Interviewer: What is the target, and where does the binder sit?

Designer: It is proteic killer suppression protein from Actinomycetes. The binder, a nanobody, covers its N-terminal stretch and neighbouring helices. All structures and outcomes here are computed predictions, plausible but unconfirmed by measurement.

Interviewer: The target sequence is: MIRSFSSKDTERIWHEQYVKRVDRMVQRATLRKLELIHAAKDVEDLRVPPVNRLERLVGDRRGRHSTRVNAQSRLCFVWREGGADNVELVDYH

The starting nanobody is: EVQLVESGGGVVQPGGSLRLSCAASGFTFSTASMYWYRQAAGIERELIASIFTTGRTLYVDSVKGRFTISRDNSENTMYLQMNSLRAEDTGLYYCAAQIYESSGLRGTPYWGQGTLVTVSS

Backbone model:
Amino acid sequence: MIRSFSSKDTERIWHEQYVKRVDRMVQRATLRKLELIHAAKDVEDLRVPPVNRLERLVGDRRGRHSTRVNAQSRLCFVWREGGADNVELVDYH
Amino acid sequence: EVQLVESGGGVVQPGGSLRLSCAASGFTFSTASMYWYRQAAGIERELIASIFTTGRTLYVDSVKGRFTISRDNSENTMYLQMNSLRAEDTGLYYCAAQIYESSGLRGTPYWGQGTLVTVSS
Repeated sequence: MIRSFSSKDTERIWHEQYVKRVDRMVQRATLRKLELIHAAKDVEDLRVPPVNRLERLVGDRRGRHSTRVNAQSRLCFVWREGGADNVELVDYH
Repeated sequence: EVQLVESGGGVVQPGGSLRLSCAASGFTFSTASMYWYRQAAGIERELIASIFTTGRTLYVDSVKGRFTISRDNSENTMYLQMNSLRAEDTGLYYCAAQIYESSGLRGTPYWGQGTLVTVSS
């Protein structure tokens, strides 16, 4: 279950609201990935399929994870006790 | 005071049907995302279905095609229609709501007490 977001754009995408500054294809891919995060019982459920590229962020003291949206974008989040907090779409190059 | 009260649980044969209800009060129902969870003995509570304020629904694979979540905003009630029930659907079924404060970024979760569904011969 997604409990919180750390960006307003990510929250708007989750509620299917228009986000002008995010490409439509990226919005759709993000929403699909958010749905996987929301339905996950354990963070390890997100390792399948491997294209998700679930990673625990090295050096992040908050214990954040990321999963791939596309070649340039990831969703970052904190996983604890069956849910995701501080979910954010991040542009990584 | 936020309250969520589930009803409609019971004992049913495999292949049977049940309809669960969740009566909600103490908040603006039409602005909340609503969820069904279930808990089998010795297992963590799992999300099985979601219905958002837009009417969009989301199901886990184990219930797709068998369960239907719906809401009636005029009655402040969410439903779960469960068809083709199986023994593995046995468990305690919880209604949940996620209510966002005016700041918009963090949802506060609220839980019902649960209603028991038993699928057995």

Numbering runs sequentially along each chain, without an antibody scheme. What happens with T54→S in the binder's CDR2?

Designer: T54 hydrogen-bonds to target E16. With serine, computed binding goes down, and no reliable pose emerges. Serine keeps the hydroxyl, so threonine's methyl may help orient it.

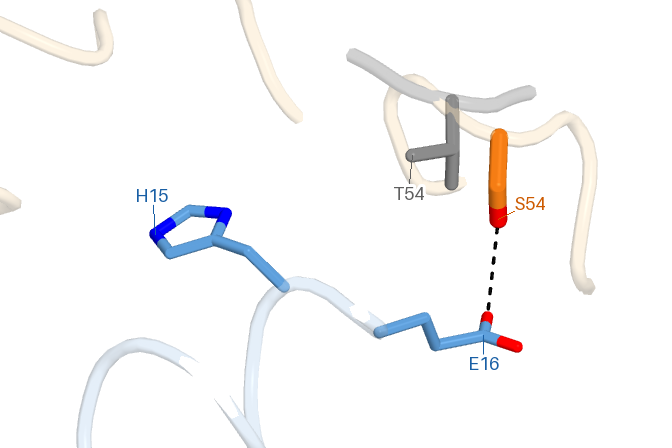
T54→S near target H15 and E16, with the old side chain gray, the new one orange and target residues blue. Only one of the repeated predictions is pictured each time, with dashes for its possible hydrogen bonds; a bond that most other predictions lack is treated as absent in the text.

Interviewer: And R56→Y, in the same loop?

Designer: R56 forms salt bridges with target E16 and E35, rests against E16 and L31, and hydrogen-bonds to the W14 backbone. The variant underperforms in silico, and its placement is uncertain. Neutral tyrosine probably cannot satisfy those acidic neighbours.

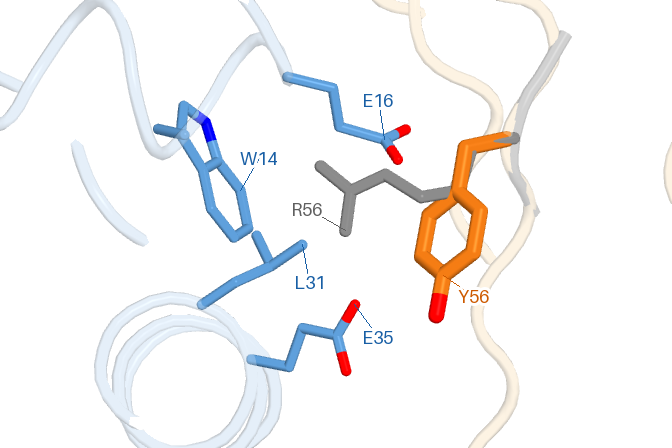
R56→Y overlaid on the earlier pose, with target W14, E16, L31 and E35.

Interviewer: What about T54→S together with G107→A in CDR3?

Designer: T54 bonds to target E16, while G107 makes a backbone-to-backbone hydrogen bond with target R3. The pair is predicted to weaken binding, leaving no dependable pose. T54→S already does that alone, so alanine's part is unclear.

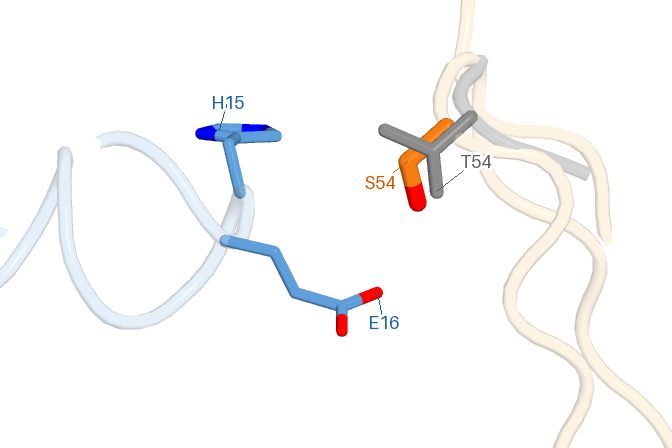
T54→S on the earlier pose, beside target H15 and E16.

Interviewer: How do L58→G and Y100→P fare together?

Designer: L58 in CDR2 lies against target E35, and Y100 in CDR3 against target H15. The modelled interaction gets weaker, and the pose is unresolved. Both changes remove packing surface and alter backbone flexibility, so either could be responsible.

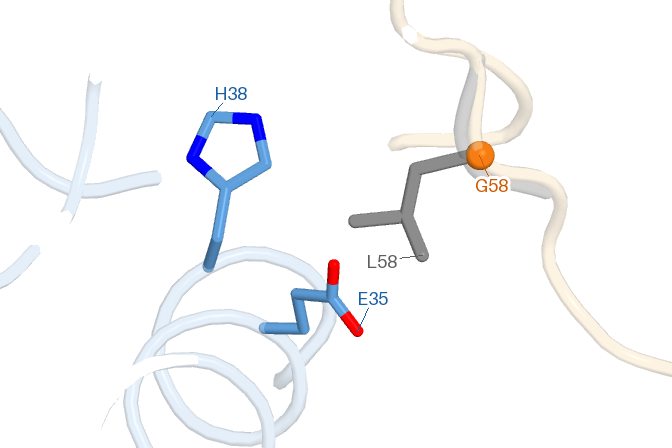
L58→G on the earlier pose, near target E35 and H38.

Interviewer: Suppose the binder takes L58→H and G107→E.

Designer: The original residues meet target E35 and the R3 backbone, respectively. Computed binding stays about level, but the nanobody sits differently, with H58 against target H15 and E107 against target Y18. That says little about the original pose, and neither change is kept.

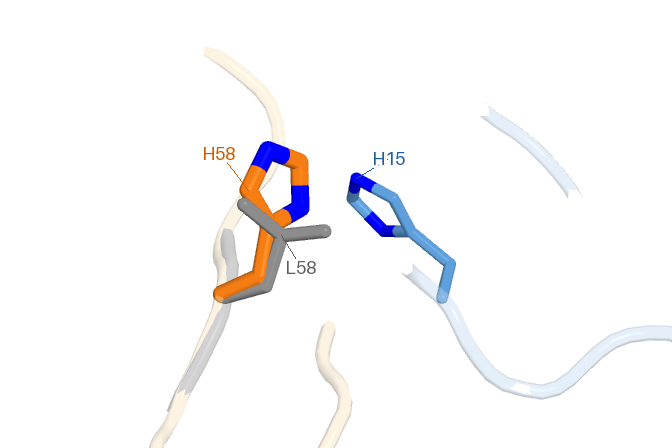
L58→H near target H15, with the old binder overlaid on the new pose.

Interviewer: What does L105→N do in CDR3?

Designer: L105 pairs its backbone with target F5 and leans on K8. Asparagine is predicted to impair binding, with no trustworthy placement. A short polar side chain probably suits the hydrocarbon part of that lysine less well.

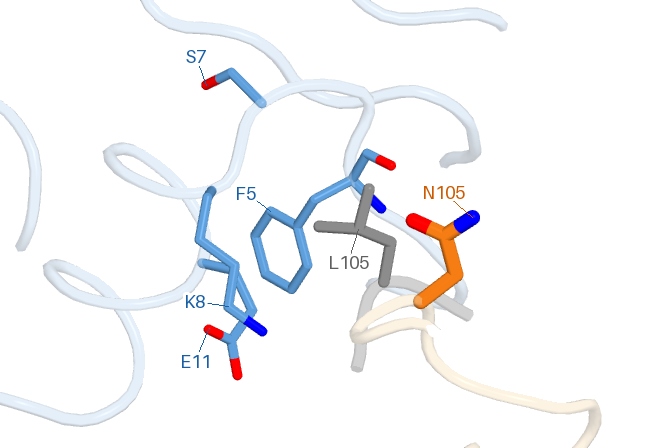
L105→N on the earlier pose, among target F5, S7, K8 and E11.

Interviewer: And S50→T in CDR2?

Designer: S50 hydrogen-bonds to target H38. Computed binding goes down, and the new contacts are uncertain. The added methyl might crowd the histidine or turn the hydroxyl away.

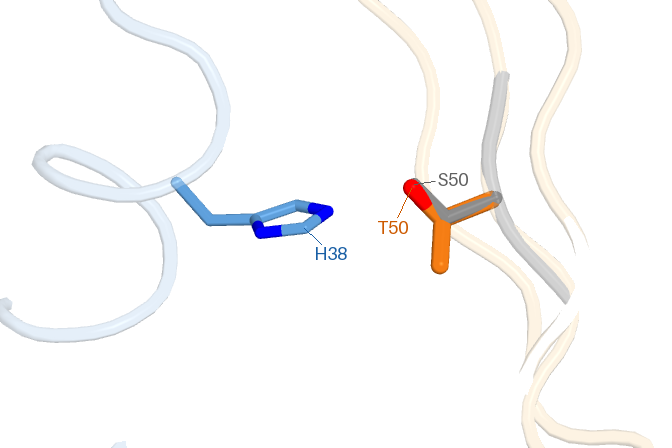
S50→T on the earlier pose, beside target H38.

Interviewer: What if Y100→L accompanies G107→A?

Designer: Y100 contacts target H15, and G107 bonds to the target's R3 backbone. This variant underperforms in silico, without a settled pose. Losing a flat ring beside the histidine may matter, but the two effects cannot be separated.

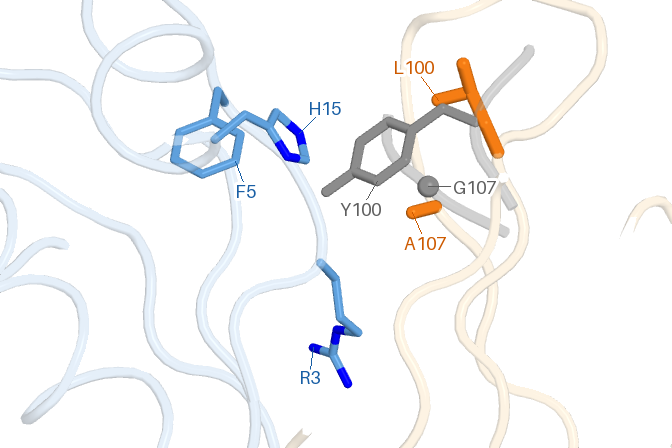
Y100→L and G107→A with target R3, F5 and H15.

Interviewer: And Y100→L with G104→N, also in CDR3?

Designer: Y100 rests on target H15, whereas G104 only grazes target K8 and E11. The modelled interaction gets weaker, again without a clear pose. Leucine is common to both variants, but each also replaces a glycine, which could restrict the loop.

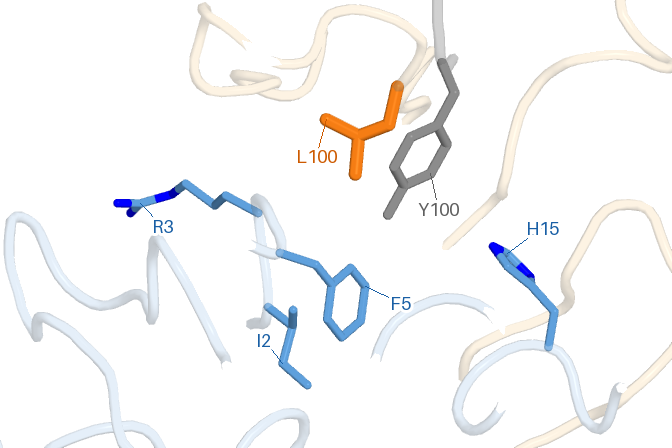
Y100→L with target I2, R3, F5 and H15.

Interviewer: In CDR1, what comes of Y35→F?

Designer: Y35 sits against target M1 and H38. Removing its hydroxyl is predicted to weaken binding and leaves the placement in doubt. The contacts don't explain this, since Y35 shows no hydrogen bond to the target.

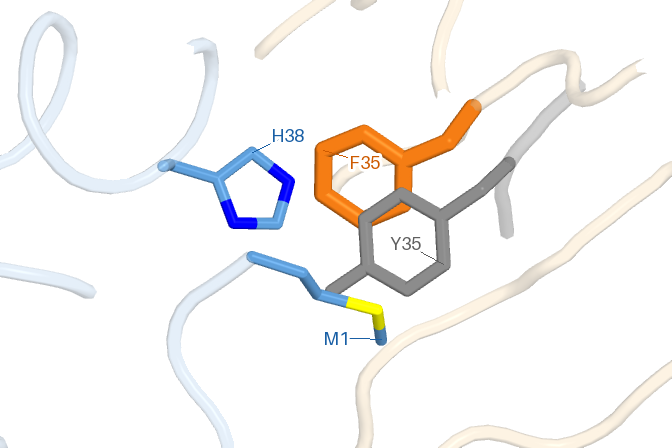
Y35→F beside target M1 and H38.

Interviewer: How about R56→L with Q98→Y in CDR3?

Designer: R56 pairs with target E16 and E35. Q98 touches target M1 and hydrogen-bonds to the I2 and R3 backbone. Computed binding goes down, with no convincing pose. Losing the charge, the amide or both could account for it.

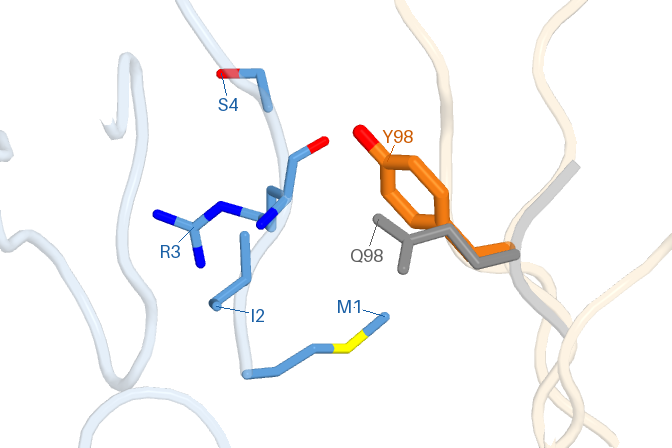
Q98→Y on the earlier pose, with target M1, I2, R3 and S4.

Interviewer: What about S33→N in CDR1?

Designer: S33 just brushes target H15. The variant outperforms the starting nanobody in silico and becomes the best design so far. N33 also makes only glancing contact with H15, so the contacts offer no clear reason.

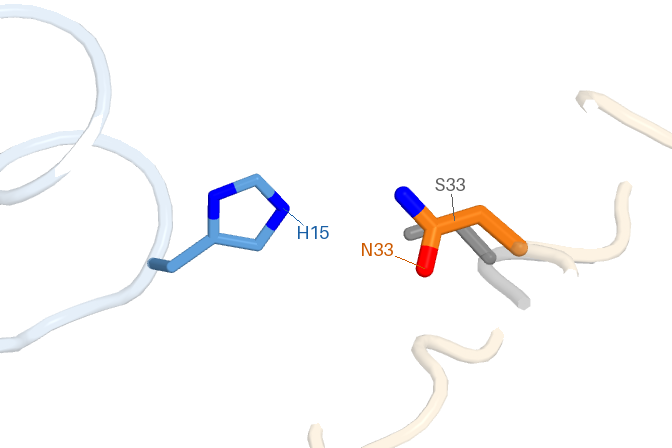
S33→N beside target H15.

Interviewer: With N33 carried forward, what does G107→S do?

Designer: G107 still pairs with the target's R3 backbone. Computed binding goes down sharply, and the nanobody has no reliable placement. Serine may disturb the local backbone without reaching far enough to add useful contacts.

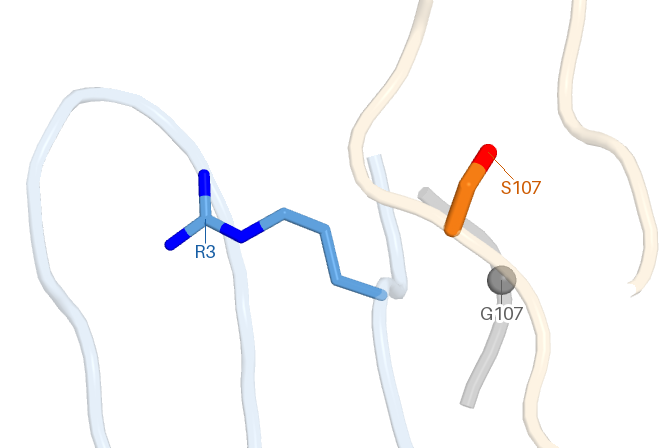
G107→S on the earlier pose, beside target R3.

Interviewer: And the binder change R56→K?

Designer: R56 bridges target E16 and E35, touches L31 and bonds to the W14 backbone. The modelled interaction gets much weaker, with the pose undetermined. Positive charge alone seems insufficient: arginine's broad guanidinium group can probably engage these partners together in a way lysine cannot.

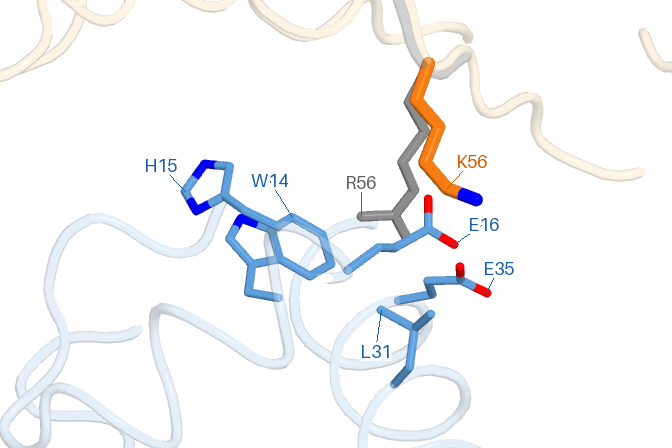
R56→K on the earlier pose, with target W14, H15, E16, L31 and E35.

Interviewer: What happens with Y100→F and P109→V, both in CDR3?

Designer: In the best design so far, Y100 only skims target W14 and H15, while P109 lies against target M1 and R3. The pair is predicted to improve binding, and both changes are kept. F100 settles against target F5 and H15, and V109 retains the M1 contact. Binder S50 regains its bond to target H38, and L105 adds packing against target F5 and S6, though binder L47 loses target A39. A less polar ring may fit better beside F5, but valine could contribute too.

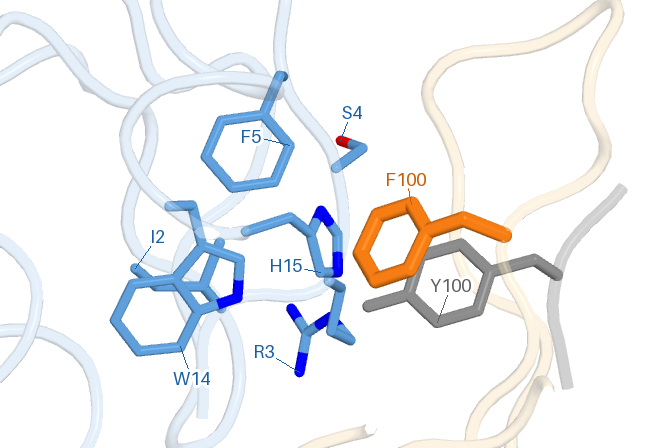
Y100→F with target I2, R3, S4, F5, W14 and H15.

Interviewer: From there, how do T53→S and R56→L in CDR2 fare?

Designer: T53 hardly reaches target H15, while R56 holds target E16, E35 and the W14 backbone. The variant underperforms in silico by a wide margin and lacks a dependable pose. Given the other replacements at 56, losing arginine is the likelier cause, though T53→S is untested alone.

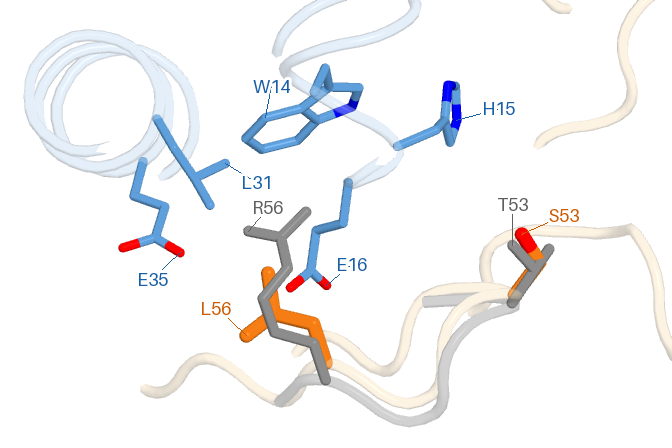
R56→L and T53→S on the earlier pose, with target W14, H15, E16, L31 and E35.

Interviewer: And Q98→L by itself?

Designer: Here Q98 hydrogen-bonds to the target's I2 backbone. Leucine is predicted to impair binding severely, and its contacts are unresolved. Its side chain is similar in size but cannot hydrogen-bond, which suggests the amide matters.

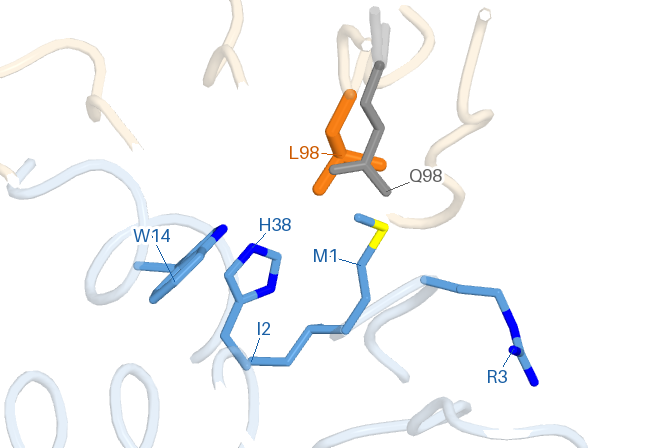
Q98→L with target M1, I2, R3, W14 and H38.

Interviewer: What about Y35→V together with G107→Y?

Designer: Y35 lies against target M1 and H38, and G107 bonds to the target's R3 backbone. The modelled interaction gets stronger, so both changes stay. Y107 keeps the backbone bond, packs against target R3 and W14, and hydrogen-bonds to W14 and H15. V35 scarcely reaches M1 and H38.

Elsewhere, binder Y37 gains a bond to the target's M1 backbone, L47 recovers target A39, and F100 meets target E11. Binder N33 loses a hydrogen bond it had acquired to target H15, L105 loses target S6, and R106 no longer sits near the like charge of target R3. Tyrosine's reach may repay the cost of replacing glycine, but neither change is tested alone.

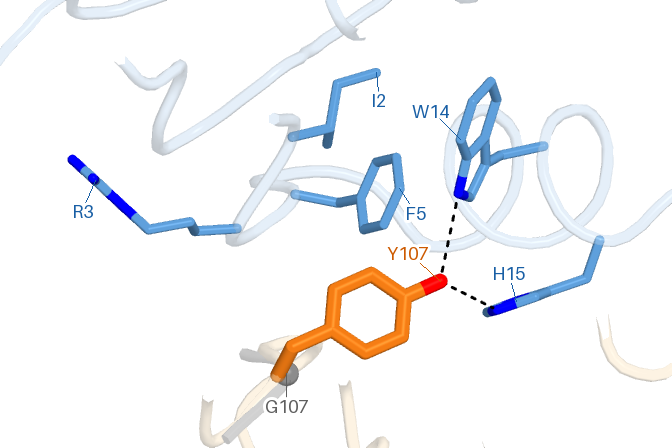
G107→Y with target I2, R3, F5, W14 and H15.

Interviewer: Which design is best overall?

Designer: The one carrying S33→N, Y35→V, Y100→F, G107→Y and P109→V. It far outperforms the start in silico, and its interface is modelled with confidence.

Its sequence is: EVQLVESGGGVVQPGGSLRLSCAASGFTFSTANMVWYRQAAGIERELIASIFTTGRTLYVDSVKGRFTISRDNSENTMYLQMNSLRAEDTGLYYCAAQIFESSGLRYTVYWGQGTLVTVSS

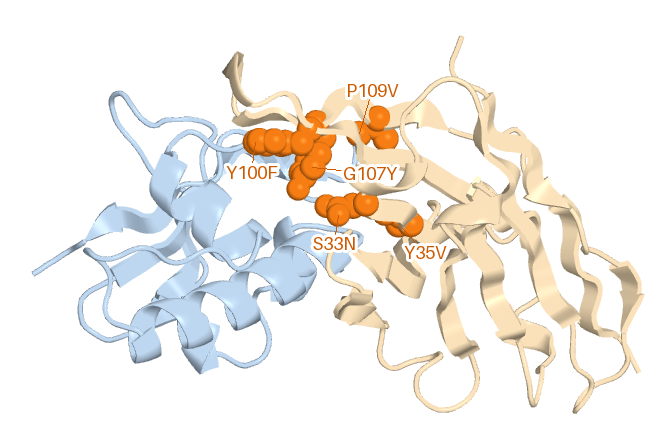
The whole final complex, with the target pale blue, the binder pale orange and side chains that differ from the start as orange spheres.

Interviewer: So what does this target want from a binder?

Designer: Along the target's N-terminal stretch, the predictions favor backbone pairing, from binder 105 to target F5 and from binder 107 to target R3. They favor leucine at 105 for packing and glutamine at 98 to bond with the target's I2 backbone, while binder Y37, V109 and W111 surround target M1.

Around the helices, they favor arginine at 56 for target E16 and E35, with serine at 50 and threonine at 54 offering hydroxyls to target H38 and E16. Binder L47, F52 and L58 supply nonpolar packing. Aromatic rings at 100 and 107 appear to suit the target's F5, W14 and H15 patch, although F100 is supported only alongside V109, and Y107 only alongside V35. Asparagine is favored at 33 for unclear reasons.

The predictions argue against replacing R56, even with lysine, removing the amide at 98, or putting asparagine at 105 or serine at 107. Even the conservative changes S50→T, T54→S and Y35→F lower computed binding, so a similar side chain should not be assumed to be a safe substitute.